Mutating an antibody Fv against the bacterial protein CcmA

The starting design is an antibody Fv modelled against the strands of CcmA, a bacterial cell shape determination protein. All structures and outcomes described here come from computational prediction, and none from experiment.

Target sequence: MPPAPPAPPLAPPRRVEVPMSTTNSKVSESIVAAGLTIEGKIEGNGNIRVSGRFKGNVNVKGELTIEPGASIDGEVKADTVYVGGEVRGHLVAASRVEFKESGTLVGDLKAGSLTVAAGSKMRGKVEFGWKEGEIEPSPASEPKLGLGH

Starting heavy and light chains: VH: EVQLQESGPSLVKPSQTLSLTCSVTGDSVSDDYWSWIRKFPGNKLEYMGYIDSDGNTIYHPSLKSRISITRDTSKNQYYLQLNSVTTEDTATYYCASYLLDVWGAGTTVTVSS VL: DIVLTQSPATLSVTPGDSVSLSCRASQSVVSLLHWYQQKSHESPRLLIKYASRLDSGIPSRFSGSGSGTDFTLSINSVETEDFGMYFCQQSMSDPWTFGGGTKLEIK

Here is the predicted structure of the unmutated complex.
């Protein structure tokens, strides 16, 4: 008889999904820990907390939190984005973006609504408050907004 | 609107230092990231590096032993220095915003005896 | 370094033709791939960012597609002002790199 396949390993060490800050306990949160640099794509449903460095695309249905000291370089899409660190590239939120006082964006922003704390920095093209279908896109008419405090 | 303009010598001798200035108008040089790019004869583009809003720099690995990007916030300028040039450094040099959506007009530098 | 290979090197067309320019990356750049136009005696101009997003002020006859390693810039009904060089550029990995370019010229 051929030998049986090897037994599956014992359960790997769990990354315990701890509700961080104000997240709903029913919704899992994935964490990119401080000290890590990750390149690639993050896609799906759920909440993401970035405390390290990420390069690539983020496209999630849920909340994205970028902690102070963290960075994302690339294209970011989420329902709601909390910016406490740095985003370089393009940021799109279906609902809202909230900049904390340590938050920085270098690049373009599109959001349903925008909240900006004093001390945050932003440079690039900004579009917010427009409902889908309210505007006829005109590149010359889009405002460019730089914020400094 | 942001505008960028390069200035500096058009001819540099081998082994000398190439020094270029980028003058920025319509923005503060301390509020964005700023790049240097060069285009060699034959239409080959090379991203040389950038300086960020805190003054930190990232350089192309092949250049990092001889390149320096600096800034002067009081003049609203940032600078390229390239040490120990050879004829292979002959190129058109561009300053540009970090996202490469705003470019200067370019300045052609020839390295020749 | 990520090598971007553009093809063809030269593309000769008549105004009104529709064309596609190819850019292939040596490893995945996800969608962090951008397209530039450079006409004679001008600086590069950003056309397409993040593979498919048209930059402000760029005519809608330009479009971009692709992800991963294979990308295409399309020009629907080339106009006389479109002749020049076209470059792709990746921002996924340091150092950022450009393709070798495609020359679009009048037949």
């Amino acid at each position: 008889m051929p030998p049986a396949p090897p037994a599956p390993p014992l359960a790997p060490p769990r990354r315990v999904e701890v509700p961080m800050s104000t997240t709903n306990s029913k919704v899992s949160e994935s964490i990119v820990a401080a000290g890590l640099t990750i390149e690639g794509k993050i896609e799906g449903n759920g909440n993401i907390r970035v405390s390290g460095r990420f390069k690539g695309n983020v496209n999630v249905k849920g909340e994205l939190t970028i902690e102070p000291g963290a960075s994302i370089d690339g294209e970011v899409k989420a329902d709601t984005v909390y910016v406490g660190g740095e985003v370089r590239g393009h940021l799109v939120a279906a609902s809202r973006v909230e900049f904390k006082e340590s938050g920085t964006l270098v690049g373009d922003l599109k959001a349903g609504s925008l909240t900006v704390a004093a001390g945050s920095k932003m440079r690039g093209k900004v579009e917010f408050g427009w409902k889908e279908g309210e505007i006829e896109p005109s590149p010359a008419s889009e405002p460019k907004l730089g914020l400094g405090h | 609107e942001v505008q960028l303009q390069e200035s500096g010598p058009s001819l540099v001798k081998p082994s000398q230092t190439l020094s270029l200035t980028c003058s920025v108008t319509g923005d503060s040089v301390s509020d964005d990231y700023w790049s240097w790019i060069r285009k060699f004869p034959g239409n080959k583009l090379e991203y040389m590096g950038y300086i960020d809003s805190d003054g930190n720099t990232i350089y192309h690995p092949s250049l990092k032993s001889r390149i320096s990007i600096t800034r002067d916030t009081s003049k609203n300028q940032y600078y390229l220095q390239l040490n120990s040039v050879t004829t292979e450094d002959t190129a058109t040099y561009y300053c540009a915003s970090y996202l490469l959506d705003v470019w200067g007009a370019g300045t052609t530098v020839t390295v020749s005896s | 370094d990520i090598v971007l290979t553009q093809s063809p090197a030269t593309l000769s067309v008549t105004p009104g033709d529709s064309v596609s320019l190819s850019c292939r990356a040596s490893q995945s750049v996800v969608s962090l791939l951008h397209w530039y136009q450079q006409k004679s005696h001008e600086s590069p101009r950003l056309l397409i960012k993040y593979a498919s997003r048209l930059d402000s002020g760029i005519p809608s006859r330009f479009s971009g597609s692709g992800s991963g390693t294979d990308f295409t810039l399309s020009i629907n009904s080339v106009e006389t002002e479109d002749f020049g060089m076209y470059f792709c550029q990746q921002s996924m990995s340091d150092p950022w790199t450009f393709g070798g370019g495609t020359k679009l010229e009048i037949k």

Residues are numbered sequentially along each chain, not by an antibody scheme. The light-chain loops lie across a glycine-rich stretch of the target, including Gly56, Gly74 and Gly89, flanked by charged residues such as Glu39, Lys55 and Glu75. The heavy chain meets target Arg88 with two tyrosines and Arg123 with two aspartates. Each mutant is compared with the parent, meaning the best design up to that point.

The first mutant is light-chain Leu32→Pro, in CDR-L1, where the leucine rests on target Gly56 and Gly74. It ranks far worse, and no reliable pose emerges. Glycines leave backbone exposed for a side chain to cover; proline probably covers less of it and may also distort the loop.

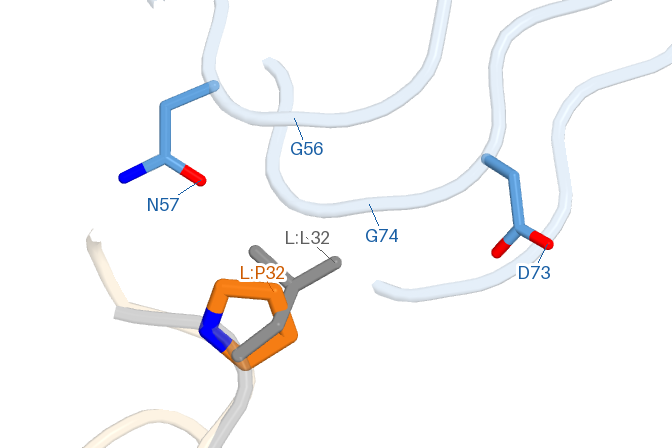
Light-chain Leu32→Pro near target Gly56 and Gly74, with the old side chain in gray, the new one in orange and target residues in blue. Throughout, dashed lines are the polar contacts of just the one model drawn; a bond that most other predictions lack is treated as absent in the text.

Next comes heavy-chain Tyr33→Ser + light-chain Ser31→Arg. The tyrosine, in CDR-H1, hydrogen-bonds to target Glu86 and lies against Arg88 and Val106, while the serine, in CDR-L1, hydrogen-bonds to target Asn57. This mutant is predicted to bind more weakly. Its placement is uncertain, and either the missing ring or crowding by the long arginine could be responsible.

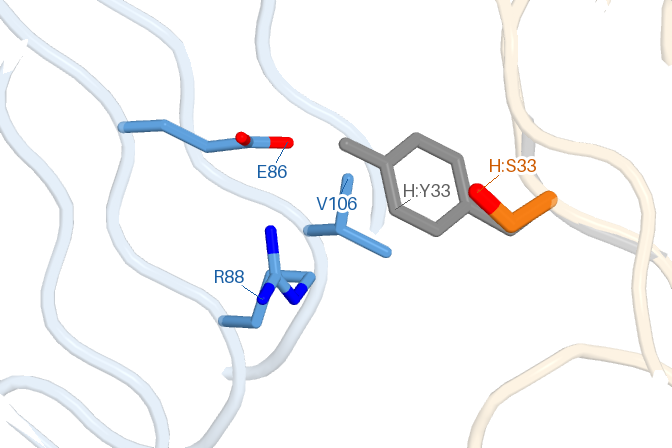
Heavy-chain Tyr33→Ser beside target Glu86, Arg88 and Val106.

Light-chain Val30→Asn + Tyr50→Ser alters a CDR-L1 valine touching target Lys41 and Asn57, and a CDR-L2 tyrosine spread over Gly74, Glu75, Gly89 and His90. The pair ranks much worse and cannot be placed with confidence. Both mutations trade packing surface for a small polar group, which plausibly explains the loss, though their shares are unknown.

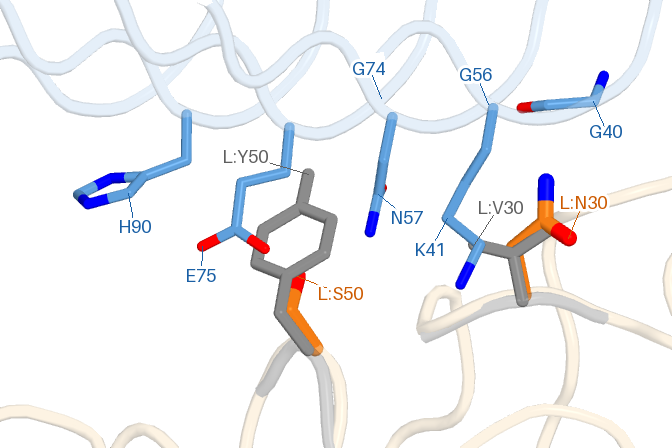
Light-chain Val30→Asn + Tyr50→Ser, with target Lys41, Asn57, Gly74, Glu75 and His90.

In heavy-chain Tyr98→Phe + light-chain Leu32→Met, the CDR-H3 tyrosine starts out hydrogen-bonded to target Asp73 and Arg88 and packed against that arginine; the leucine covers Gly56 and Gly74. Predicted binding is weaker, with no dependable pose to inspect. Phenylalanine lacks the hydroxyl and methionine is more flexible than leucine, so either might loosen the fit.

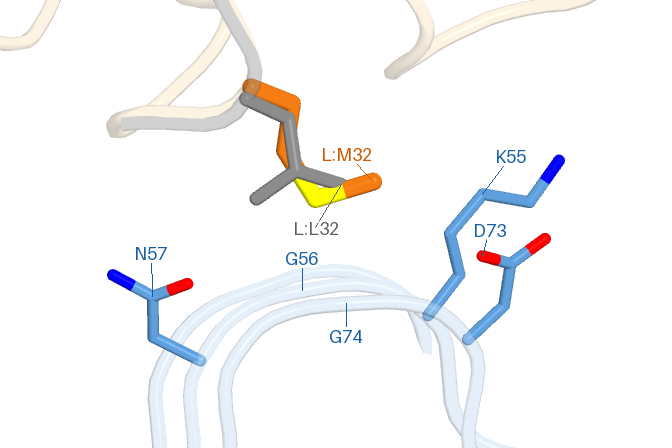
Light-chain Leu32→Met near target Gly56, Asn57 and Gly74.

Heavy-chain Tyr98→Trp + light-chain Arg53→His changes the same tyrosine along with a CDR-L2 arginine, which forms a salt bridge with target Glu75, leans on His90 and sits near the like charge of Lys77. The ranking hardly moves, and the parent stays. In a shifted pose, tryptophan packs on Arg88 without the hydrogen bonds, while histidine hydrogen-bonds to Glu75 and still touches His90. The tyrosine's hydrogen bonds therefore seem dispensable, at least in this combination.

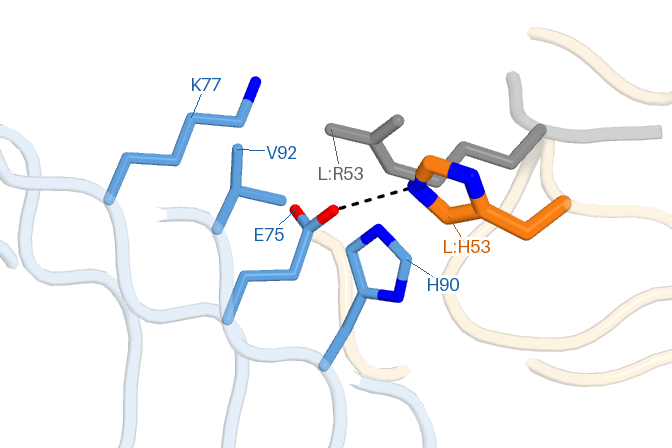
Light-chain Arg53→His among target Glu75, Lys77 and His90.

Heavy-chain Asp101→Glu lengthens a CDR-H3 residue that has no steady contact with the target. It ranks about level with the parent and is not kept. Glutamate makes no steady contact either, and although light-chain Arg53 is no longer close to target Lys77, that brings no evident benefit.

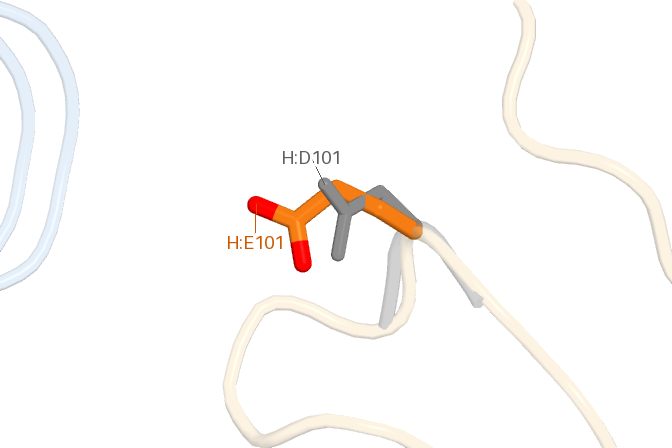
Heavy-chain Asp101→Glu, with no target residue near enough to be drawn.

Light-chain Met92→Leu lies in CDR-L3, where methionine packs against target Glu39, Lys55 and Gly56 and makes a backbone hydrogen bond to Lys55. This mutant is predicted to bind far more tightly and becomes the parent. Leucine keeps the packing on Glu39 and Lys55 as the pose adjusts, and light-chain Ser93 gains a hydrogen bond to Glu39. Light-chain Arg53 moves clear of Lys77, while the Gly56 contact, the backbone bond and light-chain Val30's contact with Lys41 are lost. A compact, branched side chain may sit better on the aliphatic stems of the two charged residues.

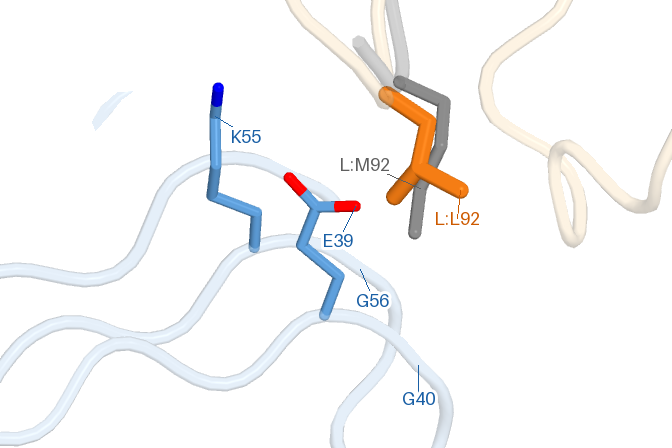
Light-chain Met92→Leu against target Glu39, Lys55 and Gly56.

Light-chain Arg53→Lys replaces an arginine that, in this parent, packs on target His90 and hydrogen-bonds to it. Predicted binding is essentially unchanged, so arginine stays. With the pose shifted, lysine still packs on His90 and forms a salt bridge with Glu75, apparently exchanging one polar contact for another of similar worth.

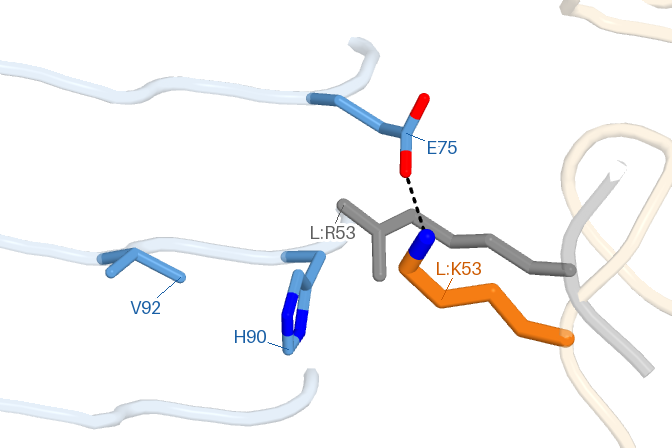
Light-chain Arg53→Lys near target Glu75 and His90.

Heavy-chain Leu99→Asp puts a charge at a CDR-H3 position that only grazes target Gly107. It ranks much like the parent and is set aside. Aspartate pairs with target Arg88, and the pose moves so that light-chain Tyr50 hydrogen-bonds to Asp73 and Val30 regains Lys41. However, heavy-chain Tyr98 loses its bond to Asp73, light-chain Ser31 its bond to Glu75, and light-chain Lys49 its salt bridge with Asp108. The gains and losses seem to cancel.

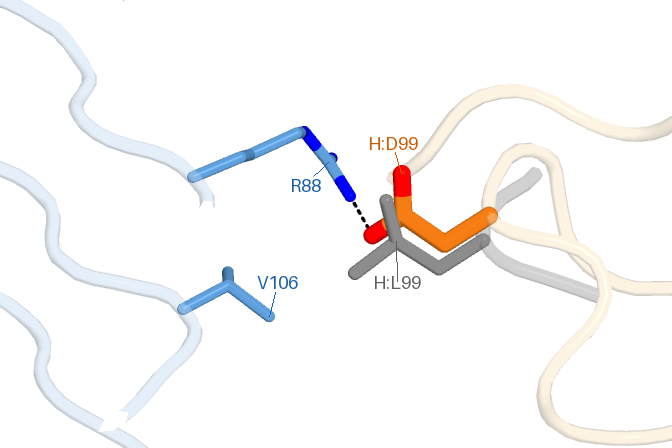
Heavy-chain Leu99→Asp beside target Arg88 and Val106.

Light-chain Leu92→Phe revisits the side chain lying on target Glu39 and Lys55. It ranks far worse, and the modelled complex has no settled arrangement. Since methionine and phenylalanine both trail leucine, shape probably matters more here than hydrophobicity alone, and the rigid ring may be too bulky.

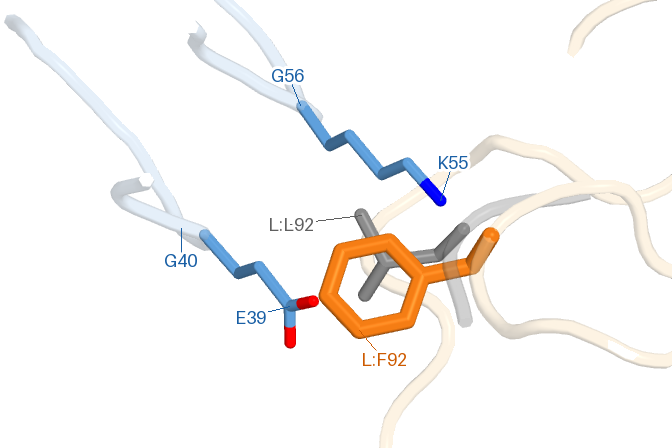
Light-chain Leu92→Phe by target Glu39, Gly40, Lys55 and Gly56.

Heavy-chain Leu99→Tyr + light-chain Tyr50→Gly adds a ring where leucine brushes target Gly107 and removes the one covering Gly74, Glu75 and Gly89. Much weaker binding is predicted. In the altered pose, the new tyrosine hydrogen-bonds to Asp73 and to the backbone of Arg88 and Gly89, packing on both of the latter. The glycine scarcely reaches Glu75, and light-chain Ser31 loses its bond to that residue, though Val30 regains Lys41. Both mutants lacking Tyr50 fall sharply, which suggests its ring matters, but neither tests it alone.

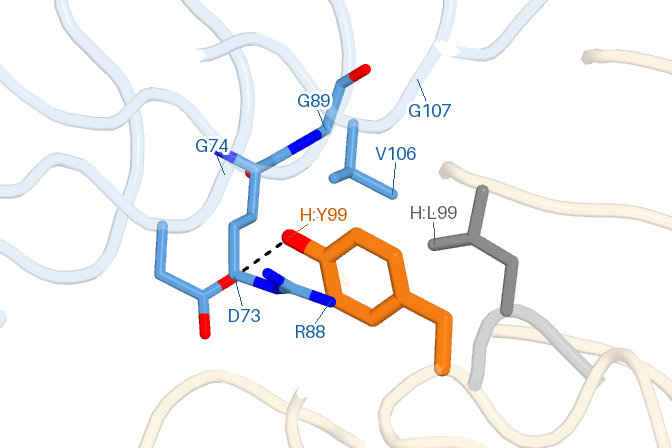
Heavy-chain Leu99→Tyr near target Asp73, Arg88 and Gly89.

Heavy-chain Asp27→His + light-chain Ser56→Tyr changes two well-separated sites. The CDR-H1 aspartate forms a salt bridge with target Arg123, and the CDR-L2 serine has only a glancing contact with Lys125. The mutant ranks better, and both mutations pass into the new parent. Histidine packs on Arg123 and tyrosine on Lys125, in a shifted pose that lacks the bond from light-chain Ser31 to Glu75. Rings can lie favorably along long basic side chains, which may explain the gain, although neither mutation can be credited separately.

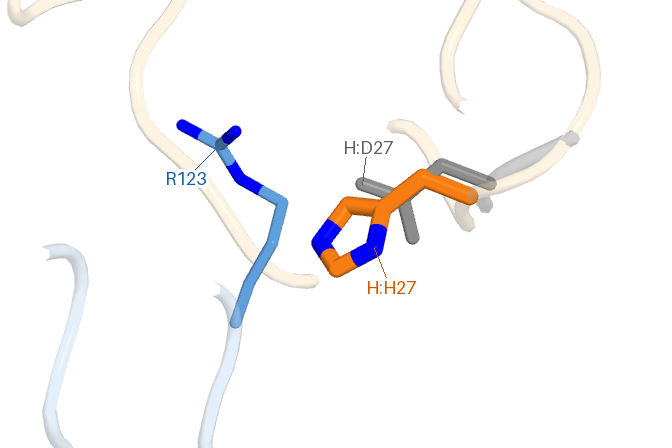
Heavy-chain Asp27→His next to target Arg123.

Light-chain Leu32→Asn makes a polar residue of the leucine now resting on target Gly56. The result ranks worse. Asparagine only skims Gly56, Asp73 and Gly74, and the pose changes enough that heavy-chain His27 leaves Arg123, heavy-chain Asp32 leaves Val106 and light-chain Tyr56 leaves Lys125. Together with the proline and methionine mutants, this suggests that leucine's particular nonpolar shape helps seat the whole Fv.

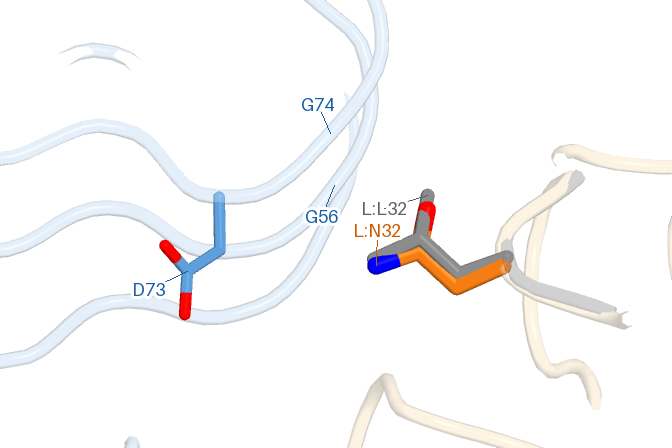
Light-chain Leu32→Asn near target Gly56, Asp73 and Gly74.

Light-chain Ser31→Thr + Arg53→Lys makes two conservative swaps. The serine hydrogen-bonds to target Asn57, and the arginine now has both the Glu75 salt bridge and its hydrogen bond and packing with His90. This mutant is predicted to bind far more weakly. As the pose shifts, threonine bonds to both Asn57 and Glu75, while lysine keeps the His90 packing and pairs with Asp108 instead of Glu75. These contacts do not explain so large a drop. Lysine was neutral earlier, but in a different parent, so threonine cannot simply take the blame.

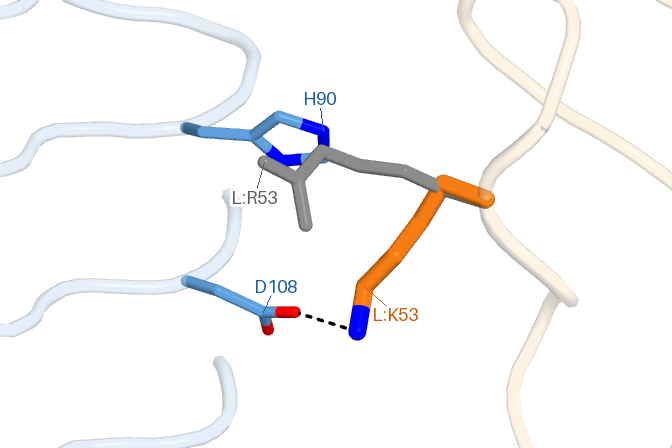
Light-chain Arg53→Lys near target His90 and Asp108.

The best design overall carries light-chain Met92→Leu and heavy-chain Asp27→His + light-chain Ser56→Tyr. It ranks far better than the start, and its predicted interface is of moderate confidence.

Final heavy and light chains: VH: EVQLQESGPSLVKPSQTLSLTCSVTGHSVSDDYWSWIRKFPGNKLEYMGYIDSDGNTIYHPSLKSRISITRDTSKNQYYLQLNSVTTEDTATYYCASYLLDVWGAGTTVTVSS VL: DIVLTQSPATLSVTPGDSVSLSCRASQSVVSLLHWYQQKSHESPRLLIKYASRLDYGIPSRFSGSGSGTDFTLSINSVETEDFGMYFCQQSLSDPWTFGGGTKLEIK

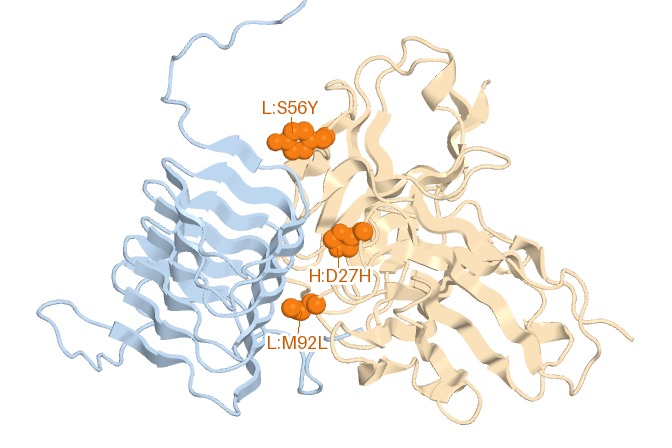
The final complex, with the target in pale blue, the binder in pale orange and the side chains that differ from the start as orange spheres.

Against this face of CcmA, the predictions favor well-fitted packing surrounded by polar contacts. The clearest preferences are for leucine at light-chain 92, on target Glu39 and Lys55, and at light-chain 32, over Gly56. Paired mutations also support tyrosine at light-chain 50, across Gly74, Glu75, Gly89 and His90, and rings at heavy-chain 27 and light-chain 56, against Arg123 and Lys125. Around target Arg88, the favored design keeps aromatic residues at heavy-chain 33 and 98, with heavy-chain Asp32 pairing with both Arg88 and Arg123. It also keeps light-chain Ser31 at Asn57 and Arg53 at Glu75 and His90.

The predictions argue against phenylalanine at light-chain 92, proline or asparagine at light-chain 32 and, less directly, shrinking the interface tyrosines or changing light-chain Ser31. They give little reason to add a salt bridge or hydrogen bond if the pose gives up existing contacts to make it.